Reading a nanobody interface with a Fur family regulator

The target is a Fur family ferric uptake transcriptional regulator from Cyclobacteriaceae: MGNTIARTKILKIISLAKHPVNYSGIKDLVGNSFSRVTIYRMLIRLEKESLIYRFPDLKGDFRYSICSGSEETTPNNHFQCTVCDTVYKLEREPIEVSIPDDYLVHTVQVLTAGICPECKIFKEN

The starting binder is a nanobody (VHH) of 115 residues: QVQLVESGGGLVQAGGSLRLSCAASGFSVSSYNMYWYRQAPGKEREWVAAIYKIGGPTEYADSVKGRFTISRDNAKNTVYLQMNSLKPEDTAVYYCYVYYSNSYWGQGTQVTVSA

Folding the sequences together gives this model.
């Protein structure tokens, strides 16, 4: 009960973000109204409810994004720019991942590293 | 590379108006949610207003609804906070904020409302 406000605010922040959000961004956006423990507890709850998912970025920092409503083997496809550190969600860019049939797959997360289009323009100077 | 520079703060009498500006560089303000926060001396930073990336949906803290208006000018890459009917309780340093690749804060601009 006491965490309904926190849950709603955190879900709203993640759902409205242009890019997957790390903990620091979530904390700054909710302000000092909620403790670190409360924020993490709500993130865990939202993940268990299949409303959000998380993945580690290139530096091991977790990023959070809205689930597409599916738990199939369809990968969550992400790109992180090694220059500006932006993590992009590449929706509608399918990736085929081959897993042996005797494995039971719960989720697939794909993170590609490289230079994003904006940084590529500067690099090509 | 991402920078936010606030301006427009100052001293104003209660009932007066000010317009704050947040000039952004390194990204387009049209593409990201933009926010204003404020911090009074000895108090925690609090959210004031948001303008979402989808062409102008806005949201306000209850304490400022009807008095403050957030807007953006995409050509100038600038976000504004129009503050009307100012009260002494609005006295604070006002900060512009964006989550782009990480959290970015402006340096802040002081608003002082005298009785």
């Amino acid at each position: 009960m006491g965490n309904t406000i926190a849950r709603t605010k955190i879900l709203k922040i993640i759902s409205l973000a242009k890019h997957p959000v790390n903990y620091s961004g979530i904390k700054d956006l909710v302000g000092n109204s909620f403790s670190r423990v409360t924020i993490y507890r709500m993130l865990i709850r939202l993940e268990k409810e299949s409303l959000i998912y998380r993945f580690p970025d290139l530096k091991g920092d977790f990023r959070y994004s809205i689930c597409s409503g599916s738990e199939e083997t369809t990968p969550n496809n992400h790109f992180q720019c090694t220059v500006c550190d932006t993590v992009y969600k590449l929706e509608r860019e399918p990736i085929e991942v081959s897993i042996p049939d005797d494995y039971l797959v719960h989720t697939v997360q794909v993170l590609t590293a490289g230079i994003c289009p904006e940084c590529k323009i500067f690099k090509e100077n | 590379q991402v920078q936010l520079v606030e301006s427009g703060g100052g001293l104003v009498q209660a009932g007066g108006s000010l317009r704050l500006s947040c000039a952004a560089s390194g990204f387009s303000v049209s593409s990201y949610n933009m926010y204003w926060y404020r911090q009074a001396p000895g108090k925690e930073r609090e959210w004031v207003a948001a303008i979402y990336k989808i062409g102008g949906p806005t949201e306000y803290a209850d304490s400022v609804k009807g008095r403050f208006t957030i807007s953006r000018d995409n050509a100038k890459n600038t976000v504004y906070l129009q503050m009307n009917s100012l009260k002494p309780e609005d006295t604070a340093v006002y900060y512009c904020y964006v989550y782009y690749s990480n959290s970015y804060w402006g340096q802040g601009t002081q608003v002082t409302v005298s009785a």

The site on the target takes in helical residues such as Lys12, Leu16, Gly25, Asp28 and Leu29, and the intervening loop from Ala17 to Asn22. It extends to Thr86 on a strand and Glu118 on a later helix. The nanobody meets this surface with its three binding loops, CDR1, CDR2 and CDR3, and with part of its framework. Numbering is sequential along each chain and follows no antibody scheme.

All the structures and binding outcomes here are computed predictions, and none has been measured. Each step makes a substitution in the template, meaning the best design so far, which is at first the starting binder.

Step 1 is p.Tyr35Asp in CDR1, where the binder's tyrosine rests against target Leu29. Does this variant lose predicted affinity for the target?

Result: Yes, predicted affinity is lost. The variant cannot be placed reliably on the target, so its contacts are unknown. A short, charged aspartate is probably a poor partner for a hydrophobic leucine.

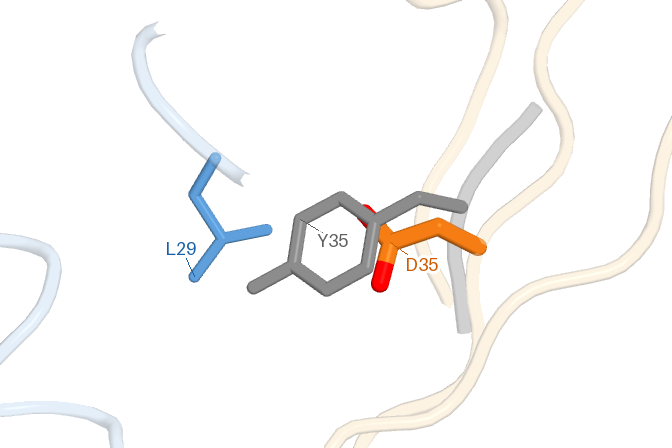
The p.Tyr35Asp substitution beside target Leu29, with the old side chain in gray, the new one in orange and the target in blue. The close-ups each come from a single predicted structure, whose polar contacts are dashed; the discussion ignores those that don't recur across predictions.

Step 2, p.Tyr35Trp, exchanges the same ring beside target Leu29 for a larger aromatic group. What is the effect on binding?

Result: Negative, according to the prediction. No dependable binding arrangement emerges. Tryptophan offers ample hydrophobic surface, so the loss suggests that size and shape also matter here.

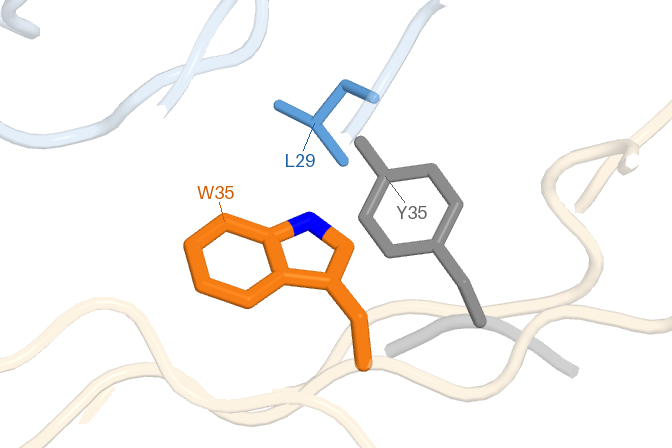
The p.Tyr35Trp substitution beside target Leu29.

Step 3 is p.Tyr100Trp in CDR3, where binder Tyr100 forms a hydrogen bond with target Glu118. Might this change make the nanobody a weaker binder?

Result: Yes, a weaker binder is predicted. The modelled complex is too uncertain to show what the tryptophan touches. It lacks the tyrosine hydroxyl, and its rigid ring may be unable to present its own hydrogen bond donor to the glutamate.

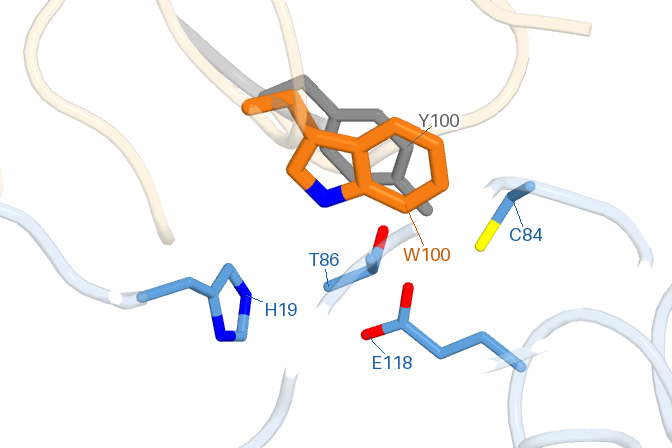
The p.Tyr100Trp substitution with target His19, Cys84, Thr86 and Glu118.

Step 4 is p.Tyr99Arg, also in CDR3. Binder Tyr99 lies against target Val21, Asn22 and Gly25, and hydrogen bonds to the backbone and side chain of Asn22. True or false: this variant would outperform the template?

Result: False, it is expected to underperform. Its position on the target is unresolved. Arginine can donate hydrogen bonds, but its flexible, charged side chain probably cannot replace a flat ring where the target's loop meets the helix.

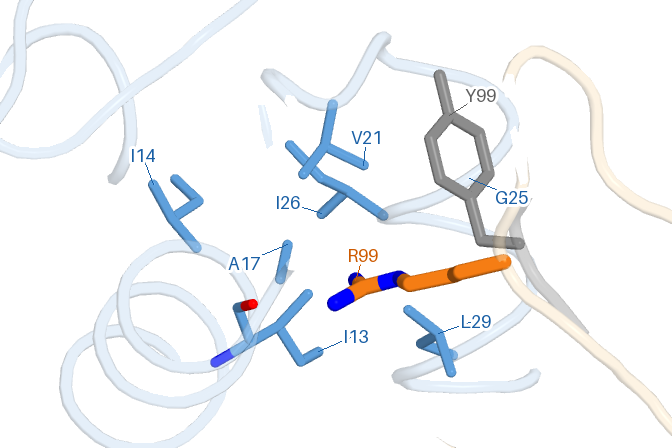
The p.Tyr99Arg variant laid onto the template's pose, with target residues including Ala17, Val21, Gly25 and Leu29.

Step 5, p.Tyr35His, puts a smaller, more polar ring in place of the CDR1 tyrosine that touches target Leu29. Does this variant lose predicted affinity?

Result: Yes, computed affinity falls, and the complex has no trustworthy geometry. With aspartate, tryptophan and histidine all faring worse, tyrosine seems to offer a suitable combination of size and nonpolar surface for this leucine.

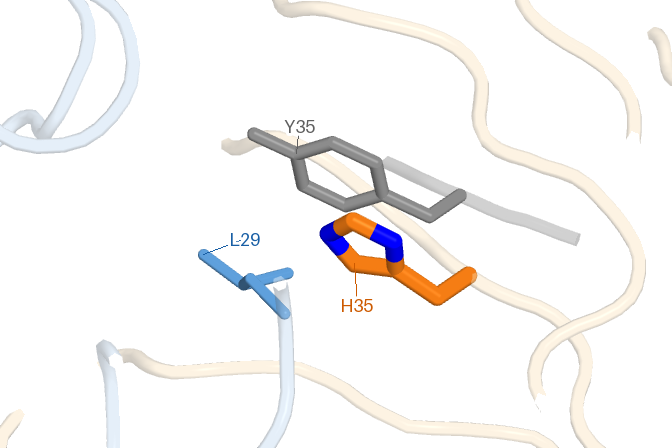
The p.Tyr35His substitution beside target Leu29.

Step 6, p.Tyr99Gln, offers an amide in place of the CDR3 ring that covers target Val21 and Gly25 and bonds to Asn22. What is the effect on binding?

Result: Negative, as modelled. The glutamine's contacts cannot be read with confidence. Like arginine, it can form hydrogen bonds but has no aromatic ring, which supports the inference that the ring's packing matters at position 99.

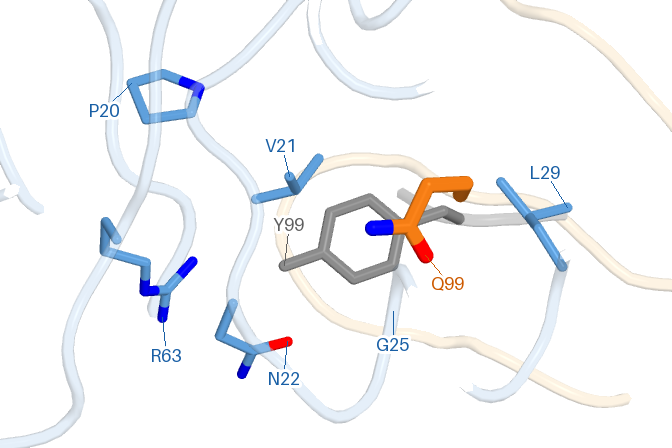
The p.Tyr99Gln substitution with target residues including Val21, Asn22, Gly25 and Arg63.

Step 7 is p.Tyr97Ser, at a CDR3 position that leans on target Asp28 and Leu29. Would you expect this change to weaken binding?

Result: Yes, predicted binding is weaker, with no clear placement of the nanobody. Serine keeps a hydroxyl but is probably too short to cover the helix surface that the tyrosine reaches.

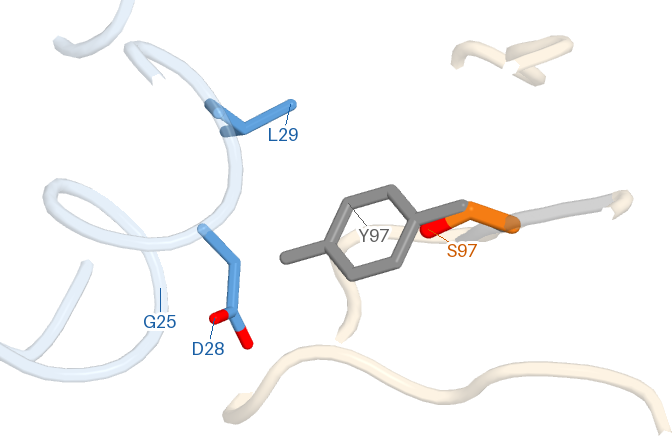
The p.Tyr97Ser variant laid onto the template's pose, with target Gly25, Asp28 and Leu29.

Step 8 is p.Ser101Tyr. This small CDR3 serine hydrogen bonds to the backbone of target Cys84 and sits against Thr86. True or false: the tyrosine variant would bind better than the template?

Result: False, it is predicted to bind less well. The model settles on no convincing arrangement. A residue this close to the target's backbone may have little room for a bulky ring.

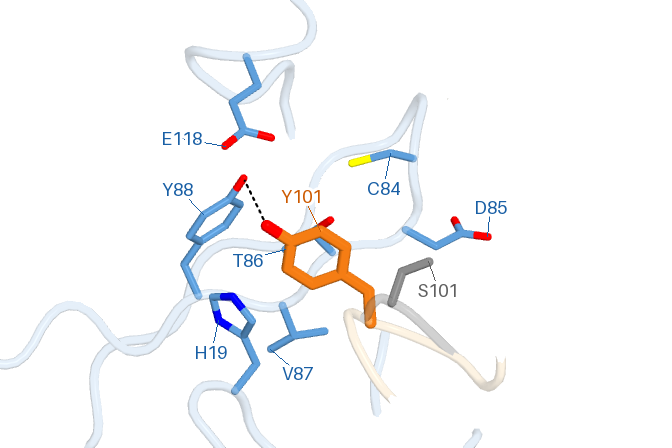
The p.Ser101Tyr substitution with target His19, Cys84 through Tyr88, and Glu118.

Step 9, p.Ser101Thr, keeps the hydroxyl of the serine next to target Cys84 and Thr86 and adds a methyl group. Is predicted affinity lost?

Result: Yes, it is lost in the prediction, and the binding geometry is again uncertain. Both replacements for Ser101 are larger than serine, so a tight fit is a plausible explanation, though no clash is established. The starting binder remains the template.

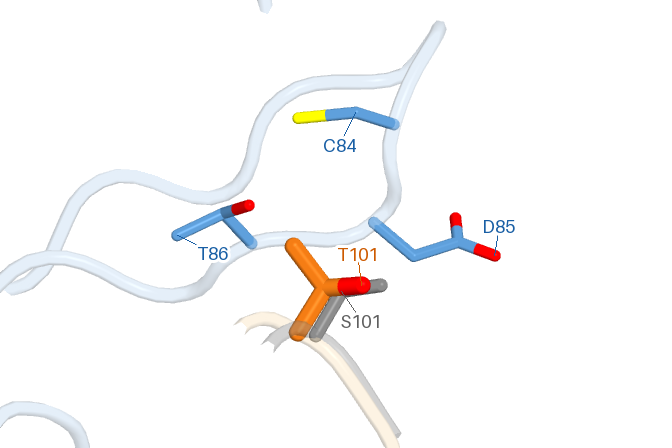
The p.Ser101Thr substitution with target Cys84, Asp85 and Thr86.

Step 10, p.Tyr100Arg, replaces the CDR3 tyrosine that hydrogen bonds to target Glu118. What is the effect on binding?

Result: Positive, and the predicted gain is large. This variant becomes the template. Binder Arg100 forms a salt bridge with Glu118, and that charge pairing, which neither tyrosine nor tryptophan can supply, is the likely reason.

The neighbouring binder Ser101 also changes partners. It gives up its hydrogen bond to the backbone of target Cys84 and bonds to the backbone of target Val87, while its own backbone bonds to target Arg63. This rearrangement may contribute to the gain.

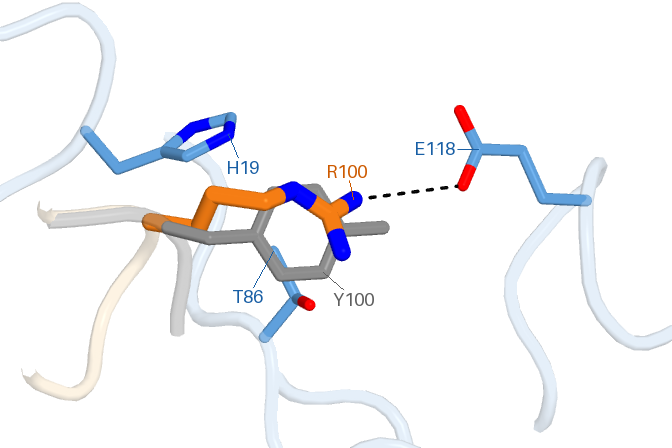
The p.Tyr100Arg substitution with target His19, Thr86 and Glu118.

Step 11 is p.Lys53Tyr in CDR2, made on the template carrying Arg100. Binder Lys53 hydrogen bonds to the backbone of target Leu16 and, in the starting complex, also touches target Lys18. Might this change make a weaker binder?

Result: Not weaker; it is predicted to be stronger, in fact, and Tyr53 joins Arg100 in the template. The backbone bond from this position is gone, and the ring lies against target Lys18. An aromatic face probably suits the lysine's hydrocarbon stem, and the substitution may also relieve repulsion between neighbouring positive charges.

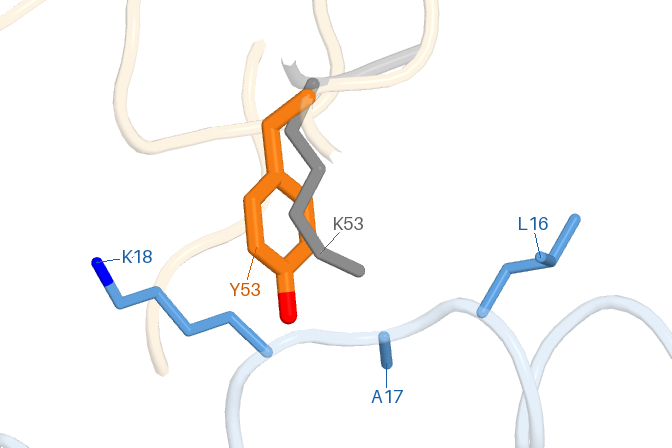
The p.Lys53Tyr substitution with target Leu16, Ala17 and Lys18.

Step 12, p.Tyr53Phe, removes the hydroxyl from the CDR2 ring now resting on target Lys18. True or false: this variant would outperform the template?

Result: False, the two roughly tie in predicted binding, and the template keeps Tyr53. Phenylalanine makes the same contact with Lys18, which suggests that an uncharged ring is enough here and the hydroxyl adds little.

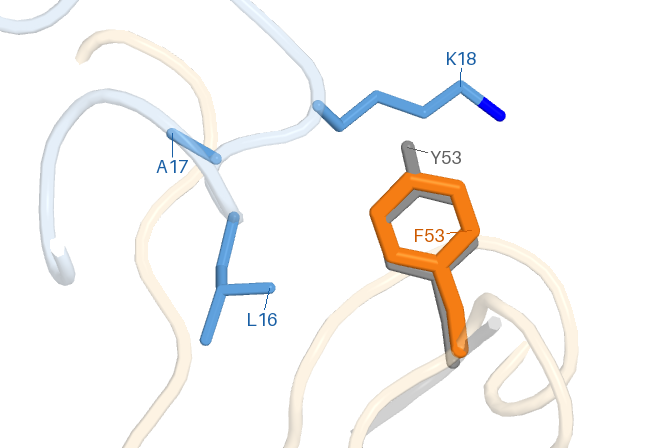
The p.Tyr53Phe substitution with target Leu16, Ala17 and Lys18.

Step 13, p.Tyr32Phe, makes the same chemical change in CDR1. Binder Tyr32 lies along target Lys18 and His19 and hydrogen bonds to His19. Does this variant lose predicted affinity?

Result: Yes, modelled affinity drops. Phe32 still touches both loop residues but cannot make the hydrogen bond, which probably explains the loss. Comparing positions 32 and 53 suggests that a tyrosine hydroxyl is worth most when it has a partner.

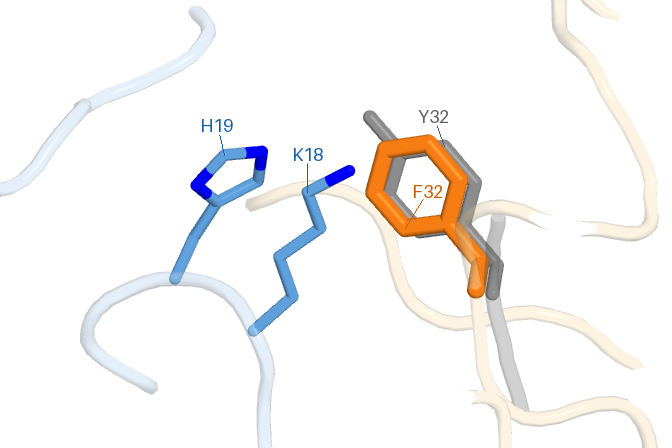
The p.Tyr32Phe substitution with target Lys18 and His19.

Step 14 is p.Glu59Tyr in CDR2, where the binder's glutamate forms a salt bridge with target Lys12. Which word describes the effect on binding?

Result: Negative, with a large predicted loss. Tyr59 finds no lasting contact with the target. Elsewhere, binder Asn33 and Tyr37 lose their hydrogen bonds to the backbones of target Leu16 and Leu29, respectively, although binder Ser101 gains a bond to target Arg63. The salt bridge may both attract the helix and hold other contacts in register.

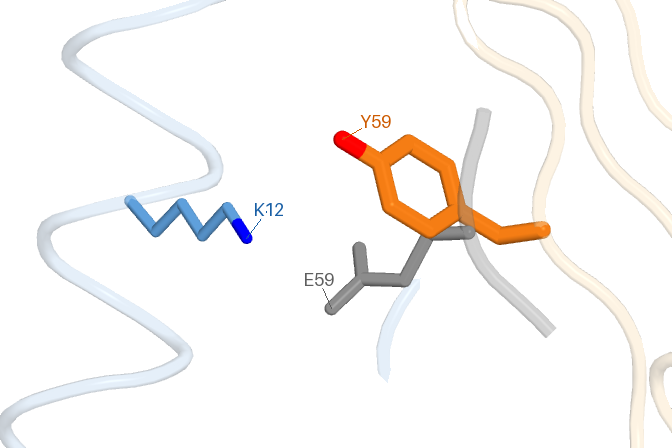
The p.Glu59Tyr substitution with target Lys12.

Step 15, p.Ser103Ile, puts a branched hydrophobic residue in place of the CDR3 serine that hydrogen bonds to target Asp28. Would you say this makes the nanobody a weaker binder?

Result: Yes, a far weaker one in the prediction. Ile103 touches target Ser24 and Gly25 but cannot bond to Asp28. Binder Trp105 also loses contact with Asp28, and binder Tyr37 loses its bond to the backbone of target Leu29.

Other contacts appear: binder Tyr97 bonds to target Asp28, binder Tyr99 presses against target Asn22, and binder Ser101 bonds to target Arg63. These apparently fail to compensate. The aspartate probably favors a small polar neighbour, and added bulk may disturb the nearby framework contacts.

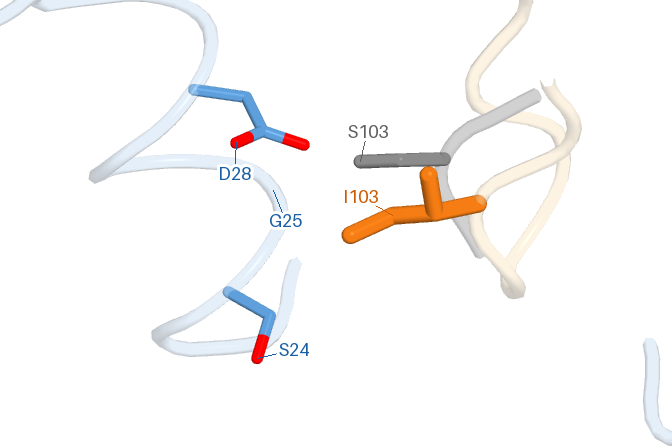
The p.Ser103Ile substitution with target Ser24, Gly25 and Asp28.

Step 16, p.Tyr52Gly, removes the CDR2 side chain that sits against target Leu16. True or false: this variant would bind better than the template?

Result: False, it is predicted to bind far less well. Gly52 keeps no consistent contact with the target. The likely cost is lost hydrophobic packing on the leucine, and glycine may also loosen the loop.

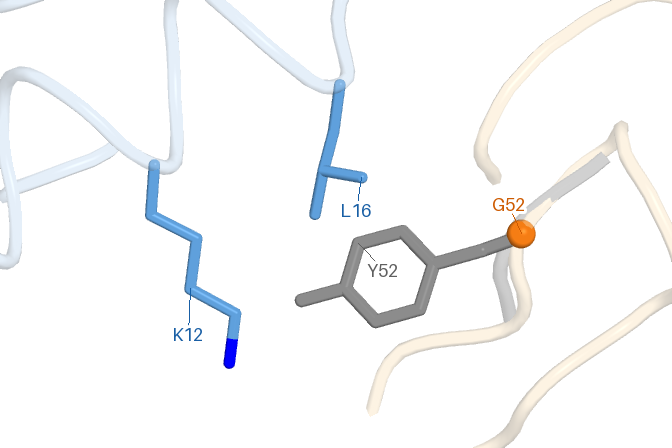
The p.Tyr52Gly substitution with target Lys12 and Leu16.

The best design overall is p.Lys53Tyr + p.Tyr100Arg. It is predicted to bind far better than the starting nanobody, and its interface is modelled with confidence.

Its sequence is: QVQLVESGGGLVQAGGSLRLSCAASGFSVSSYNMYWYRQAPGKEREWVAAIYYIGGPTEYADSVKGRFTISRDNAKNTVYLQMNSLKPEDTAVYYCYVYRSNSYWGQGTQVTVSA

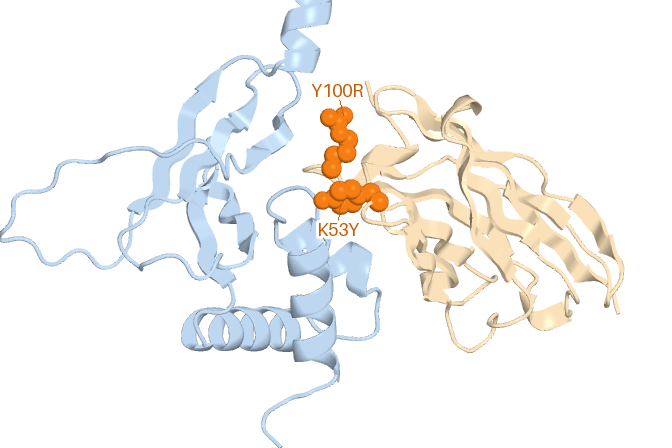
The whole final complex, with the target in pale blue, the binder in pale orange and the side chains from p.Lys53Tyr + p.Tyr100Arg as orange spheres.

Against this target, the predictions favor complementary charges, with binder Arg100 facing target Glu118 and binder Glu59 facing target Lys12. They also favor a broad aromatic surface on the binder: Tyr52 on target Leu16, Tyr35 and Tyr97 around target Leu29, and Tyr99 by target Val21, Asn22 and Gly25. Binder position 53 accepts either tyrosine or phenylalanine against target Lys18, whereas position 32 prefers tyrosine, whose hydroxyl reaches target His19. Small, polar serines suit binder positions 101 and 103, beside the target's strand and Asp28, respectively.

The predictions argue against enlarging those serines, giving up either salt bridge, or removing the rings at binder positions 52, 97 and 99. At position 35, even the other aromatic residues tried fall short of tyrosine. The structural reasons are least certain at positions 35, 97, 99 and 101, where the variants yield no reliable complex, but at each of them the predictions favor keeping the starting side chain.